# Designing a minibinder against Gp37

The target is the Gp37 protein from Enterobacterales. Its binding site spans a face of beta strands and an adjoining helix and loops, mixing nonpolar, polar and charged side chains.

Target sequence: MTLDIMRALLALLTKRLPQLEVTFFPEQPERFHLNHPLGAVLLSFARSRFGDIQDVGMVFQPRVLHFTLTLVMRQLNGNEGAIATLDTLRQAVGGFMPPDCRRPLWLIDEVFLGQSEGLWQYALTVATETWFVQDAPQEVLPRTREAFMKTENNEVAYGEVSLQR

Starting minibinder, 85 residues: DEEEEEEEEEAEKIAKEVLDILEESAAKSDDGDYDFEEVAPKVLPKVPESVRPAIKNALKRSSGRRVGVKDIAIFVKFAASGRRR

Modelled complex:
Amino acid sequence: MTLDIMRALLALLTKRLPQLEVTFFPEQPERFHLNHPLGAVLLSFARSRFGDIQDVGMVFQPRVLHFTLTLVMRQLNGNEGAIATLDTLRQAVGGFMPPDCRRPLWLIDEVFLGQSEGLWQYALTVATETWFVQDAPQEVLPRTREAFMKTENNEVAYGEVSLQR
Amino acid sequence: DEEEEEEEEEAEKIAKEVLDILEESAAKSDDGDYDFEEVAPKVLPKVPESVRPAIKNALKRSSGRRVGVKDIAIFVKFAASGRRR
Repeated sequence: MTLDIMRALLALLTKRLPQLEVTFFPEQPERFHLNHPLGAVLLSFARSRFGDIQDVGMVFQPRVLHFTLTLVMRQLNGNEGAIATLDTLRQAVGGFMPPDCRRPLWLIDEVFLGQSEGLWQYALTVATETWFVQDAPQEVLPRTREAFMKTENNEVAYGEVSLQR
Repeated sequence: DEEEEEEEEEAEKIAKEVLDILEESAAKSDDGDYDFEEVAPKVLPKVPESVRPAIKNALKRSSGRRVGVKDIAIFVKFAASGRRR
């Protein structure tokens, strides 16, 4: 699920930015070294937000995921620099449809962190939307008839809750 | 070499201390964001004086944004490592 989305995004970025190191964000950021001659894109999962329950009989919710693309580049300007790479990065990810998602990726925010020792650092935050669905219980769902009647009026955006028919 | 490794270890230690300070502040927020006014006085004395303006600016630029505290830790690591020559 989340990791499958991240792997798909990593594969996309690797294909669109073959001249850079493209990896998951390091588990110990204080130990990170940039060994690549041009720069790196580091992918991390930032957060999720969960929407309202959509079903009367089970936990079934929209889930918006935020991912951060950290760009570290040895040059700012020129065709091999951070500015040109950001232009490519926005176009690579904007509109990409990840596996098991309801929406293509969209852009949230872009931040310049600064420059130190010839390294230029930016972070681009993107989002997509998927579902959270509970594992199916083995017993009869006790609330099938009495569950969350008020959610029926809001199901138009995501399709129907079939348990209510 | 030995001198280079000691400077690298010191930069890693500084970046880890900064990360811990930022994470402590971020834990008080629903969004996981730090409070610049809280963290700046704690972070800046721990970093070399030569890089304090750059780190202060990174903290300002990232405050209230959806950039994770870990990005600042990487930036601090680079800044502190740049003095190894």

All structures and outcomes described here come from computation rather than from experiment.

## 1. G68->Y

Problem: How does G68->Y, in binder helix 4, affect binding compared with the starting design?

Solution: The variant is predicted to outperform it. Glycine makes no lasting contact, whereas tyrosine lies against target T68, V111 and A123 and hydrogen-bonds to T125. Covering this strand surface probably outweighs the loss of contact between binder E8 and target H33. The substitution is kept.

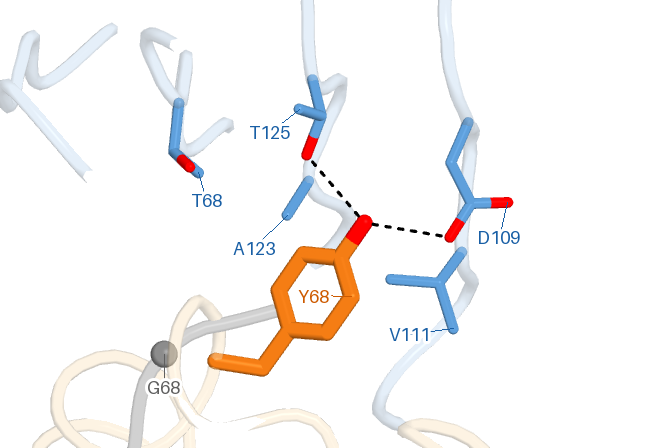
G68->Y, with the old residue in gray, the new in orange, and target T68, D109, V111, A123 and T125 in blue. Throughout, dashed lines are the polar contacts of just the one model drawn; the text goes by what most predictions agree on, which may be fewer bonds.

## 2. R65->K

Problem: Is R65->K, in the binder loop before helix 4, harmful or helpful?

Solution: Harmful, the prediction suggests. Arginine forms a salt bridge with target D109, while lysine rests against V111 instead. Both are positive, so arginine's reach or its broad charged tip may be what counts. R65 stays.

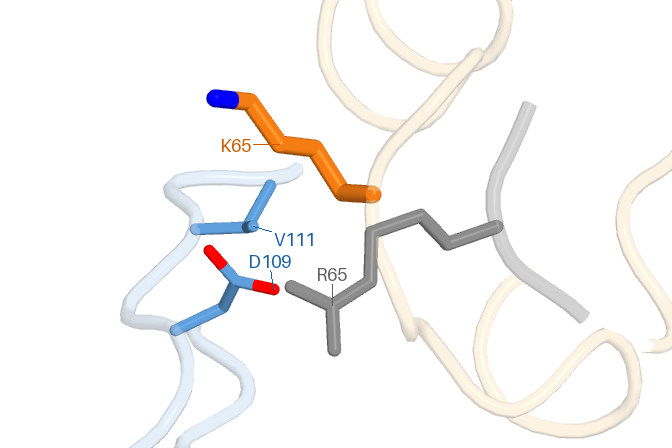
R65->K near target D109 and V111, with the old binder overlaid on the new pose.

## 3. A58->K and F78->W

Problem: What do A58->K in helix 3 and F78->W in helix 4 do to recognition of the target?

Solution: Predicted recognition suffers greatly, and no reliable binding arrangement emerges. Binder A58 only grazes target L113, while binder F78 nestles among target F32, V72 and L119. Either larger side chain could crowd the interface, but their effects cannot be separated. Neither is kept.

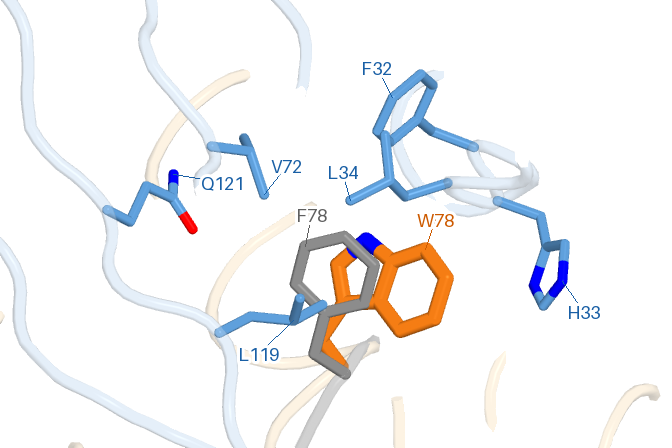
F78->W overlaid on the earlier pose, near target F32, V72 and L119.

## 4. A15->R and R61->E

Problem: Does a variant with A15->R in helix 1 and R61->E in helix 3 outperform the best design so far?

Solution: No, it is predicted to do far worse, and its placement becomes uncertain. Binder A15 normally touches target E30, and binder R61 meets target F112 and L113, hydrogen-bonding to the L113 backbone. Added bulk at 15, charge reversal at 61, or both could be responsible. Both are discarded.

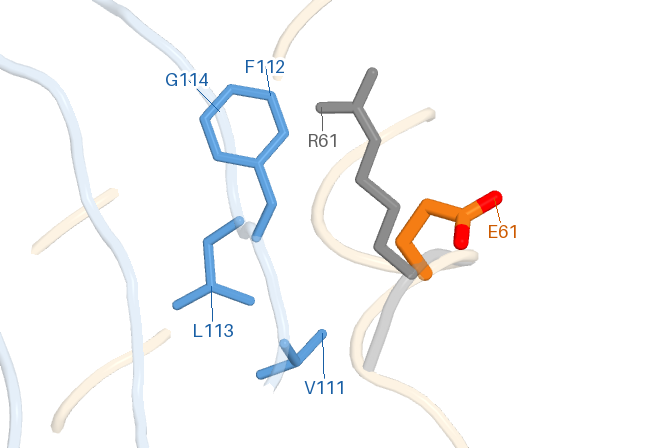
R61->E overlaid on the earlier pose, near target V111, F112, L113 and G114.

## 5. S62->E

Problem: Suppose helix 3 carries S62->E. Does the design become a poorer binder?

Solution: Yes, a much poorer one in the prediction, with no dependable complex. Serine sits at the fringe of target V111 and L113. A longer, charged side chain is plausibly hard to accommodate beside these nonpolar residues. S62 stays.

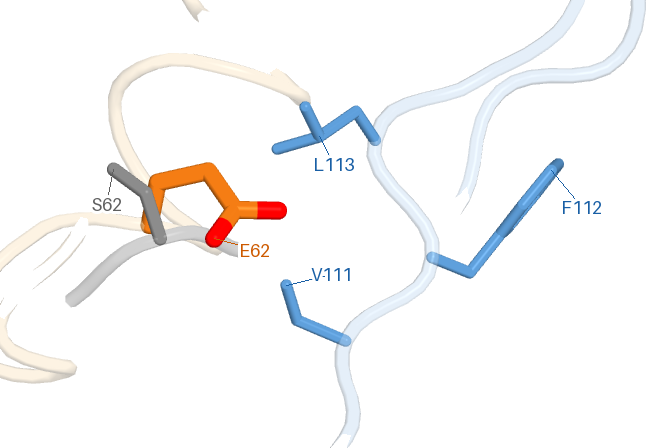
S62->E overlaid on the earlier pose, near target V111, F112 and L113.

## 6. F75->E

Problem: Would F75->E, in helix 4, be a step backward?

Solution: Yes, modelled binding worsens sharply, and the binder cannot be placed reliably. Phenylalanine lies across target G114, Q115, S116 and Q121. Glycine leaves the strand backbone exposed to a flat ring, a fit that flexible, charged glutamate probably cannot reproduce. F75 stays.

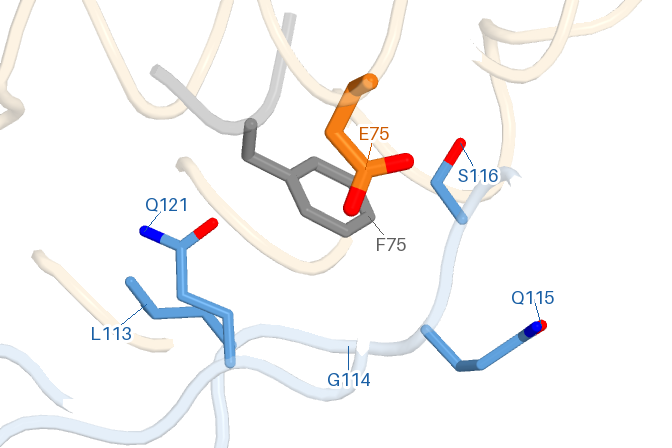
F75->E overlaid on the earlier pose, near target G114, Q115, S116 and Q121.

## 7. A15->L and A58->F

Problem: How does combining A15->L in helix 1 with A58->F in helix 3 compare with the best design so far?

Solution: It is expected to fall far short, with no trustworthy pose. The binder's alanines lie beside target E30 and L113, respectively. Phenylalanine would suit a leucine neighbour chemically, but room may be lacking at either position. Neither substitution can be singled out, and both are dropped.

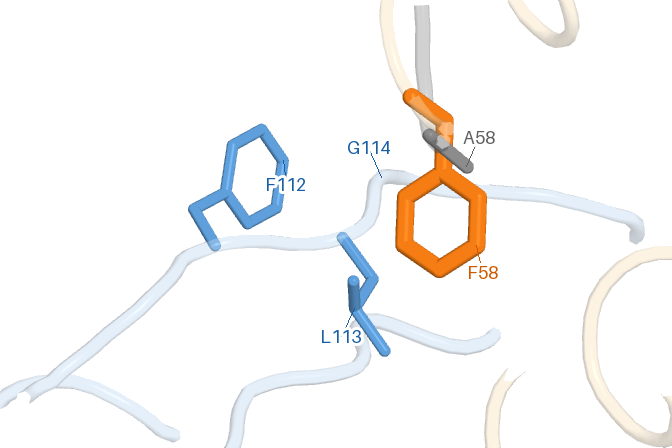
A58->F overlaid on the earlier pose, near target F112, L113 and G114.

## 8. R61->K

Problem: Does R61->K, in helix 3, help or harm?

Solution: It harms predicted binding. Arginine leans on target F112 and L113 and hydrogen-bonds to the L113 backbone. Lysine bonds to the F112 backbone instead and loses the close packing, which suggests that positive charge alone is insufficient here. R61 stays.

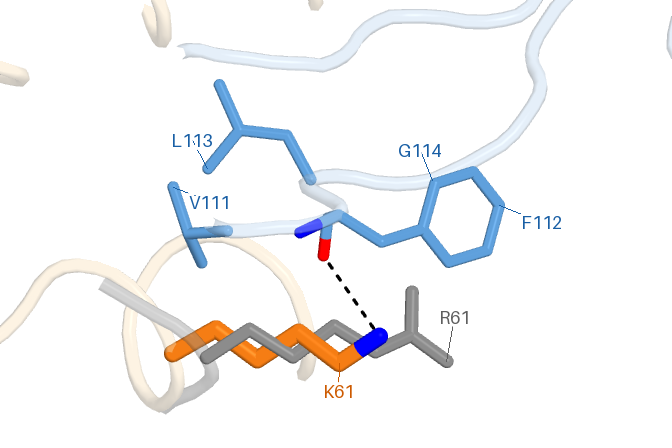
R61->K beside target V111, F112, L113 and G114.

## 9. D71->N

Problem: How does D71->N, in helix 4, change recognition of the target?

Solution: Computed recognition suffers. Asparagine preserves the hydrogen bond to target T70 and gains contact with F25 and L113, but loses the snug fit against T70. The hydrogen bond from the binder backbone to target Q121 also disappears, which may explain the decline. The substitution is not kept.

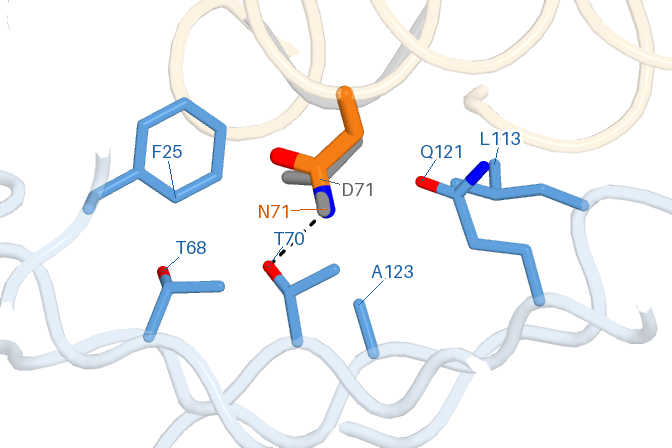
D71->N among target F25, T70, L113 and Q121.

## 10. A15->Y

Problem: Does the A15->Y variant, altered in helix 1, outperform the best design so far?

Solution: No, its predicted binding is far worse and its pose unreliable. Alanine sits directly against target E30, where a large ring may not fit. The paired variants with arginine or leucine here are consistent with a size limit, though only this variant isolates the position. A15 stays.

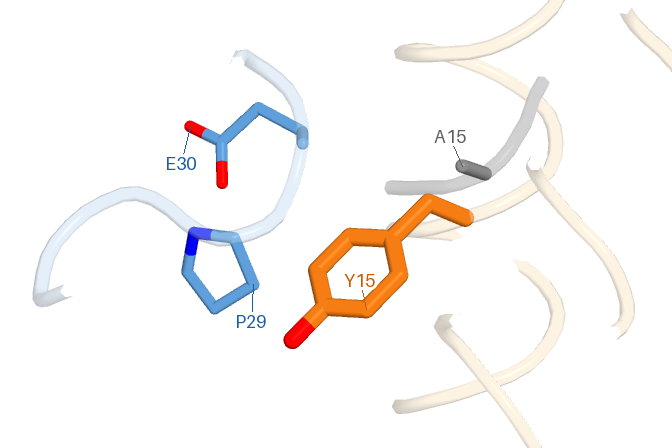
A15->Y beside target P29 and E30.

## 11. F75->Y

Problem: Suppose helix 4 carries F75->Y. Is the result a poorer binder?

Solution: Yes, it is modelled as much poorer, without a convincing bound position. Tyrosine adds only a hydroxyl to the ring covering target G114, Q115, S116 and Q121. Together with the glutamate result, this suggests a closely fitted site that disfavors a polar tip, although the contacts do not establish why. F75 stays.

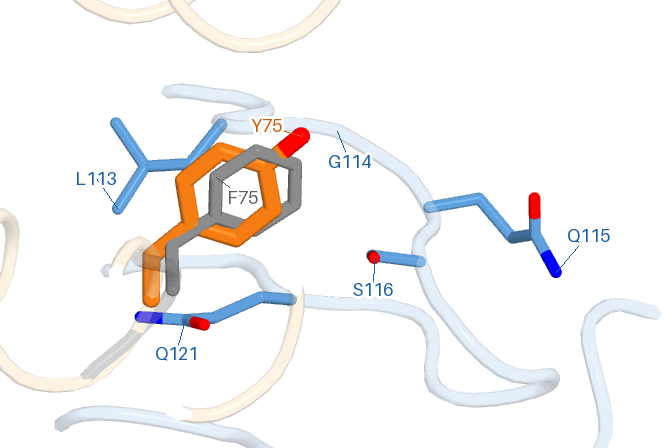
F75->Y overlaid on the earlier pose, near target G114, Q115, S116 and Q121.

## 12. V67->E

Problem: Would V67->E, early in helix 4, be a step backward?

Solution: No, it is a predicted step forward. In the best design so far, valine touches only target A46. Glutamate retains that contact, reaches T125, hydrogen-bonds to H66 and forms a salt bridge with R47, so an acid seems well matched to this polar, positive patch of the target.

Elsewhere, binder D33 gains a salt bridge with target R47 and binder A58 settles against target L113, while binder A73 eases away from target P29. E67 is carried forward with Y68.

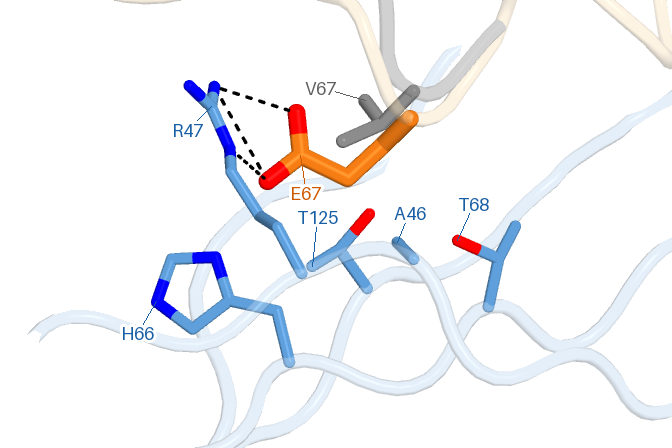
V67->E among target A46, R47, H66, T68 and T125.

## 13. A58->W and A73->W

Problem: How does a variant with A58->W in helix 3 and A73->W in helix 4 compare with the best design so far?

Solution: It is predicted to underperform by a wide margin, yielding no credible complex. Binder A58 now rests on target L113, and binder A73 just brushes target P29. Tryptophan may be too bulky for either spot, but this pair cannot show which. Both alanines stay.

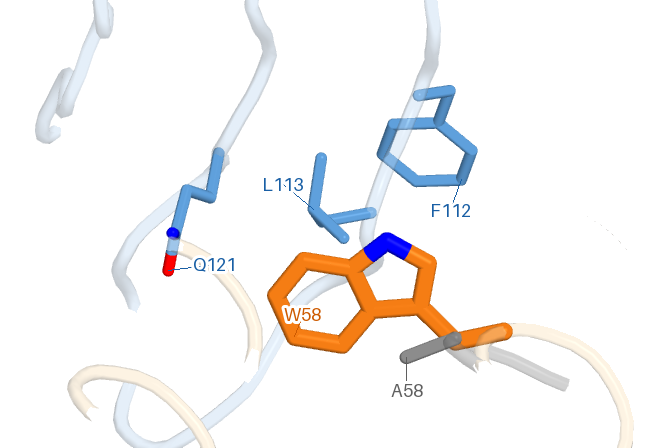
A58->W overlaid on the earlier pose, near target F112, L113 and Q121.

## 14. Y68->R and I74->Y

Problem: Are Y68->R and I74->Y, together in helix 4, harmful or helpful?

Solution: Very harmful in the prediction, which leaves the binder's position unresolved. Binder Y68 covers target T68, V111 and A123 and hydrogen-bonds to D109 and T125. Binder I74 fits against target F25, P29 and F32. Losing the ring at 68 or crowding the nonpolar patch at 74 could each matter. Neither substitution is kept.

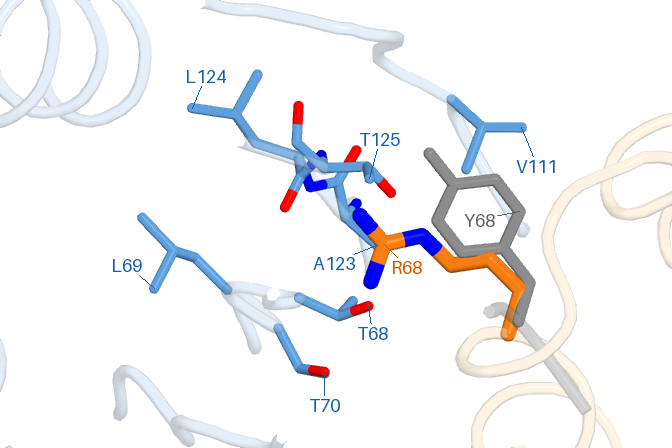
Y68->R overlaid on the earlier pose, near target T68, V111, A123 and T125.

## 15. D71->P and I74->L

Problem: What effect do D71->P and I74->L, both in helix 4, have on recognition?

Solution: Predicted recognition improves. Proline gives up target T70 and L113 for F25 and A123, while retaining the backbone hydrogen bond to Q121 that asparagine loses. Leucine keeps isoleucine's contacts with target F25, P29 and F32 and adds Q121. Binder E8 also regains its hydrogen bond to target H33, binder R66 meets target R47, and binder Y68 bonds to the backbone of target D109.

Proline often disrupts helices, but here its nonpolar ring may suit its neighbours. Neither substitution can be credited alone, and both are kept.

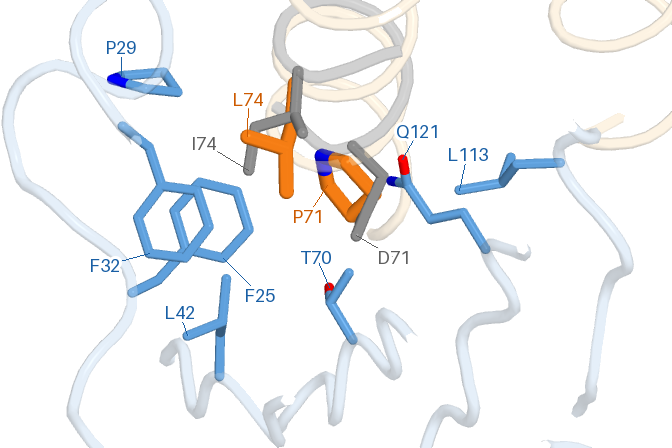
D71->P and I74->L near target F25, P29, F32, T70 and Q121.

## What the target wants

The best design overall combines V67->E, G68->Y, D71->P and I74->L. It is predicted to bind far better than the start, with a confidently modelled interface.

Final sequence: DEEEEEEEEEAEKIAKEVLDILEESAAKSDDGDYDFEEVAPKVLPKVPESVRPAIKNALKRSSGRREYVKPIALFVKFAASGRRR

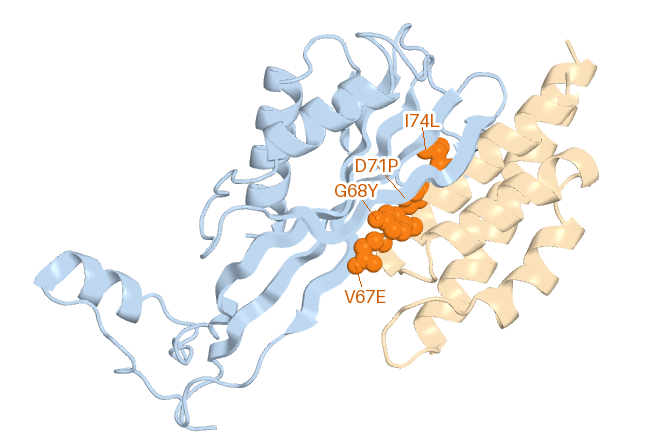
The final complex, with the target in pale blue, the binder in pale orange and the substituted side chains as orange spheres.

The predictions favor an interface carried by binder helix 4: an acid at 67 facing target R47 and H66, and a tyrosine at 68 that both covers the strands and hydrogen-bonds to them. Nonpolar P71 and L74 are favored as a pair around target F25, with the backbone bond to target Q121 intact. Phenylalanine is preferred at binder position 75, and binder F78 supplies further nonpolar contact, though it is never varied alone.

Outside that helix, the predictions favor arginine over lysine at binder positions 61 and 65, and the small originals at 15 and 62. They argue against a bulky ring at 15, glutamate at 62, asparagine at 71, and glutamate or tyrosine at 75. Larger residues at 58, 73, 74 and 78, and arginine at 68, also deserve caution, although that evidence comes only from paired substitutions.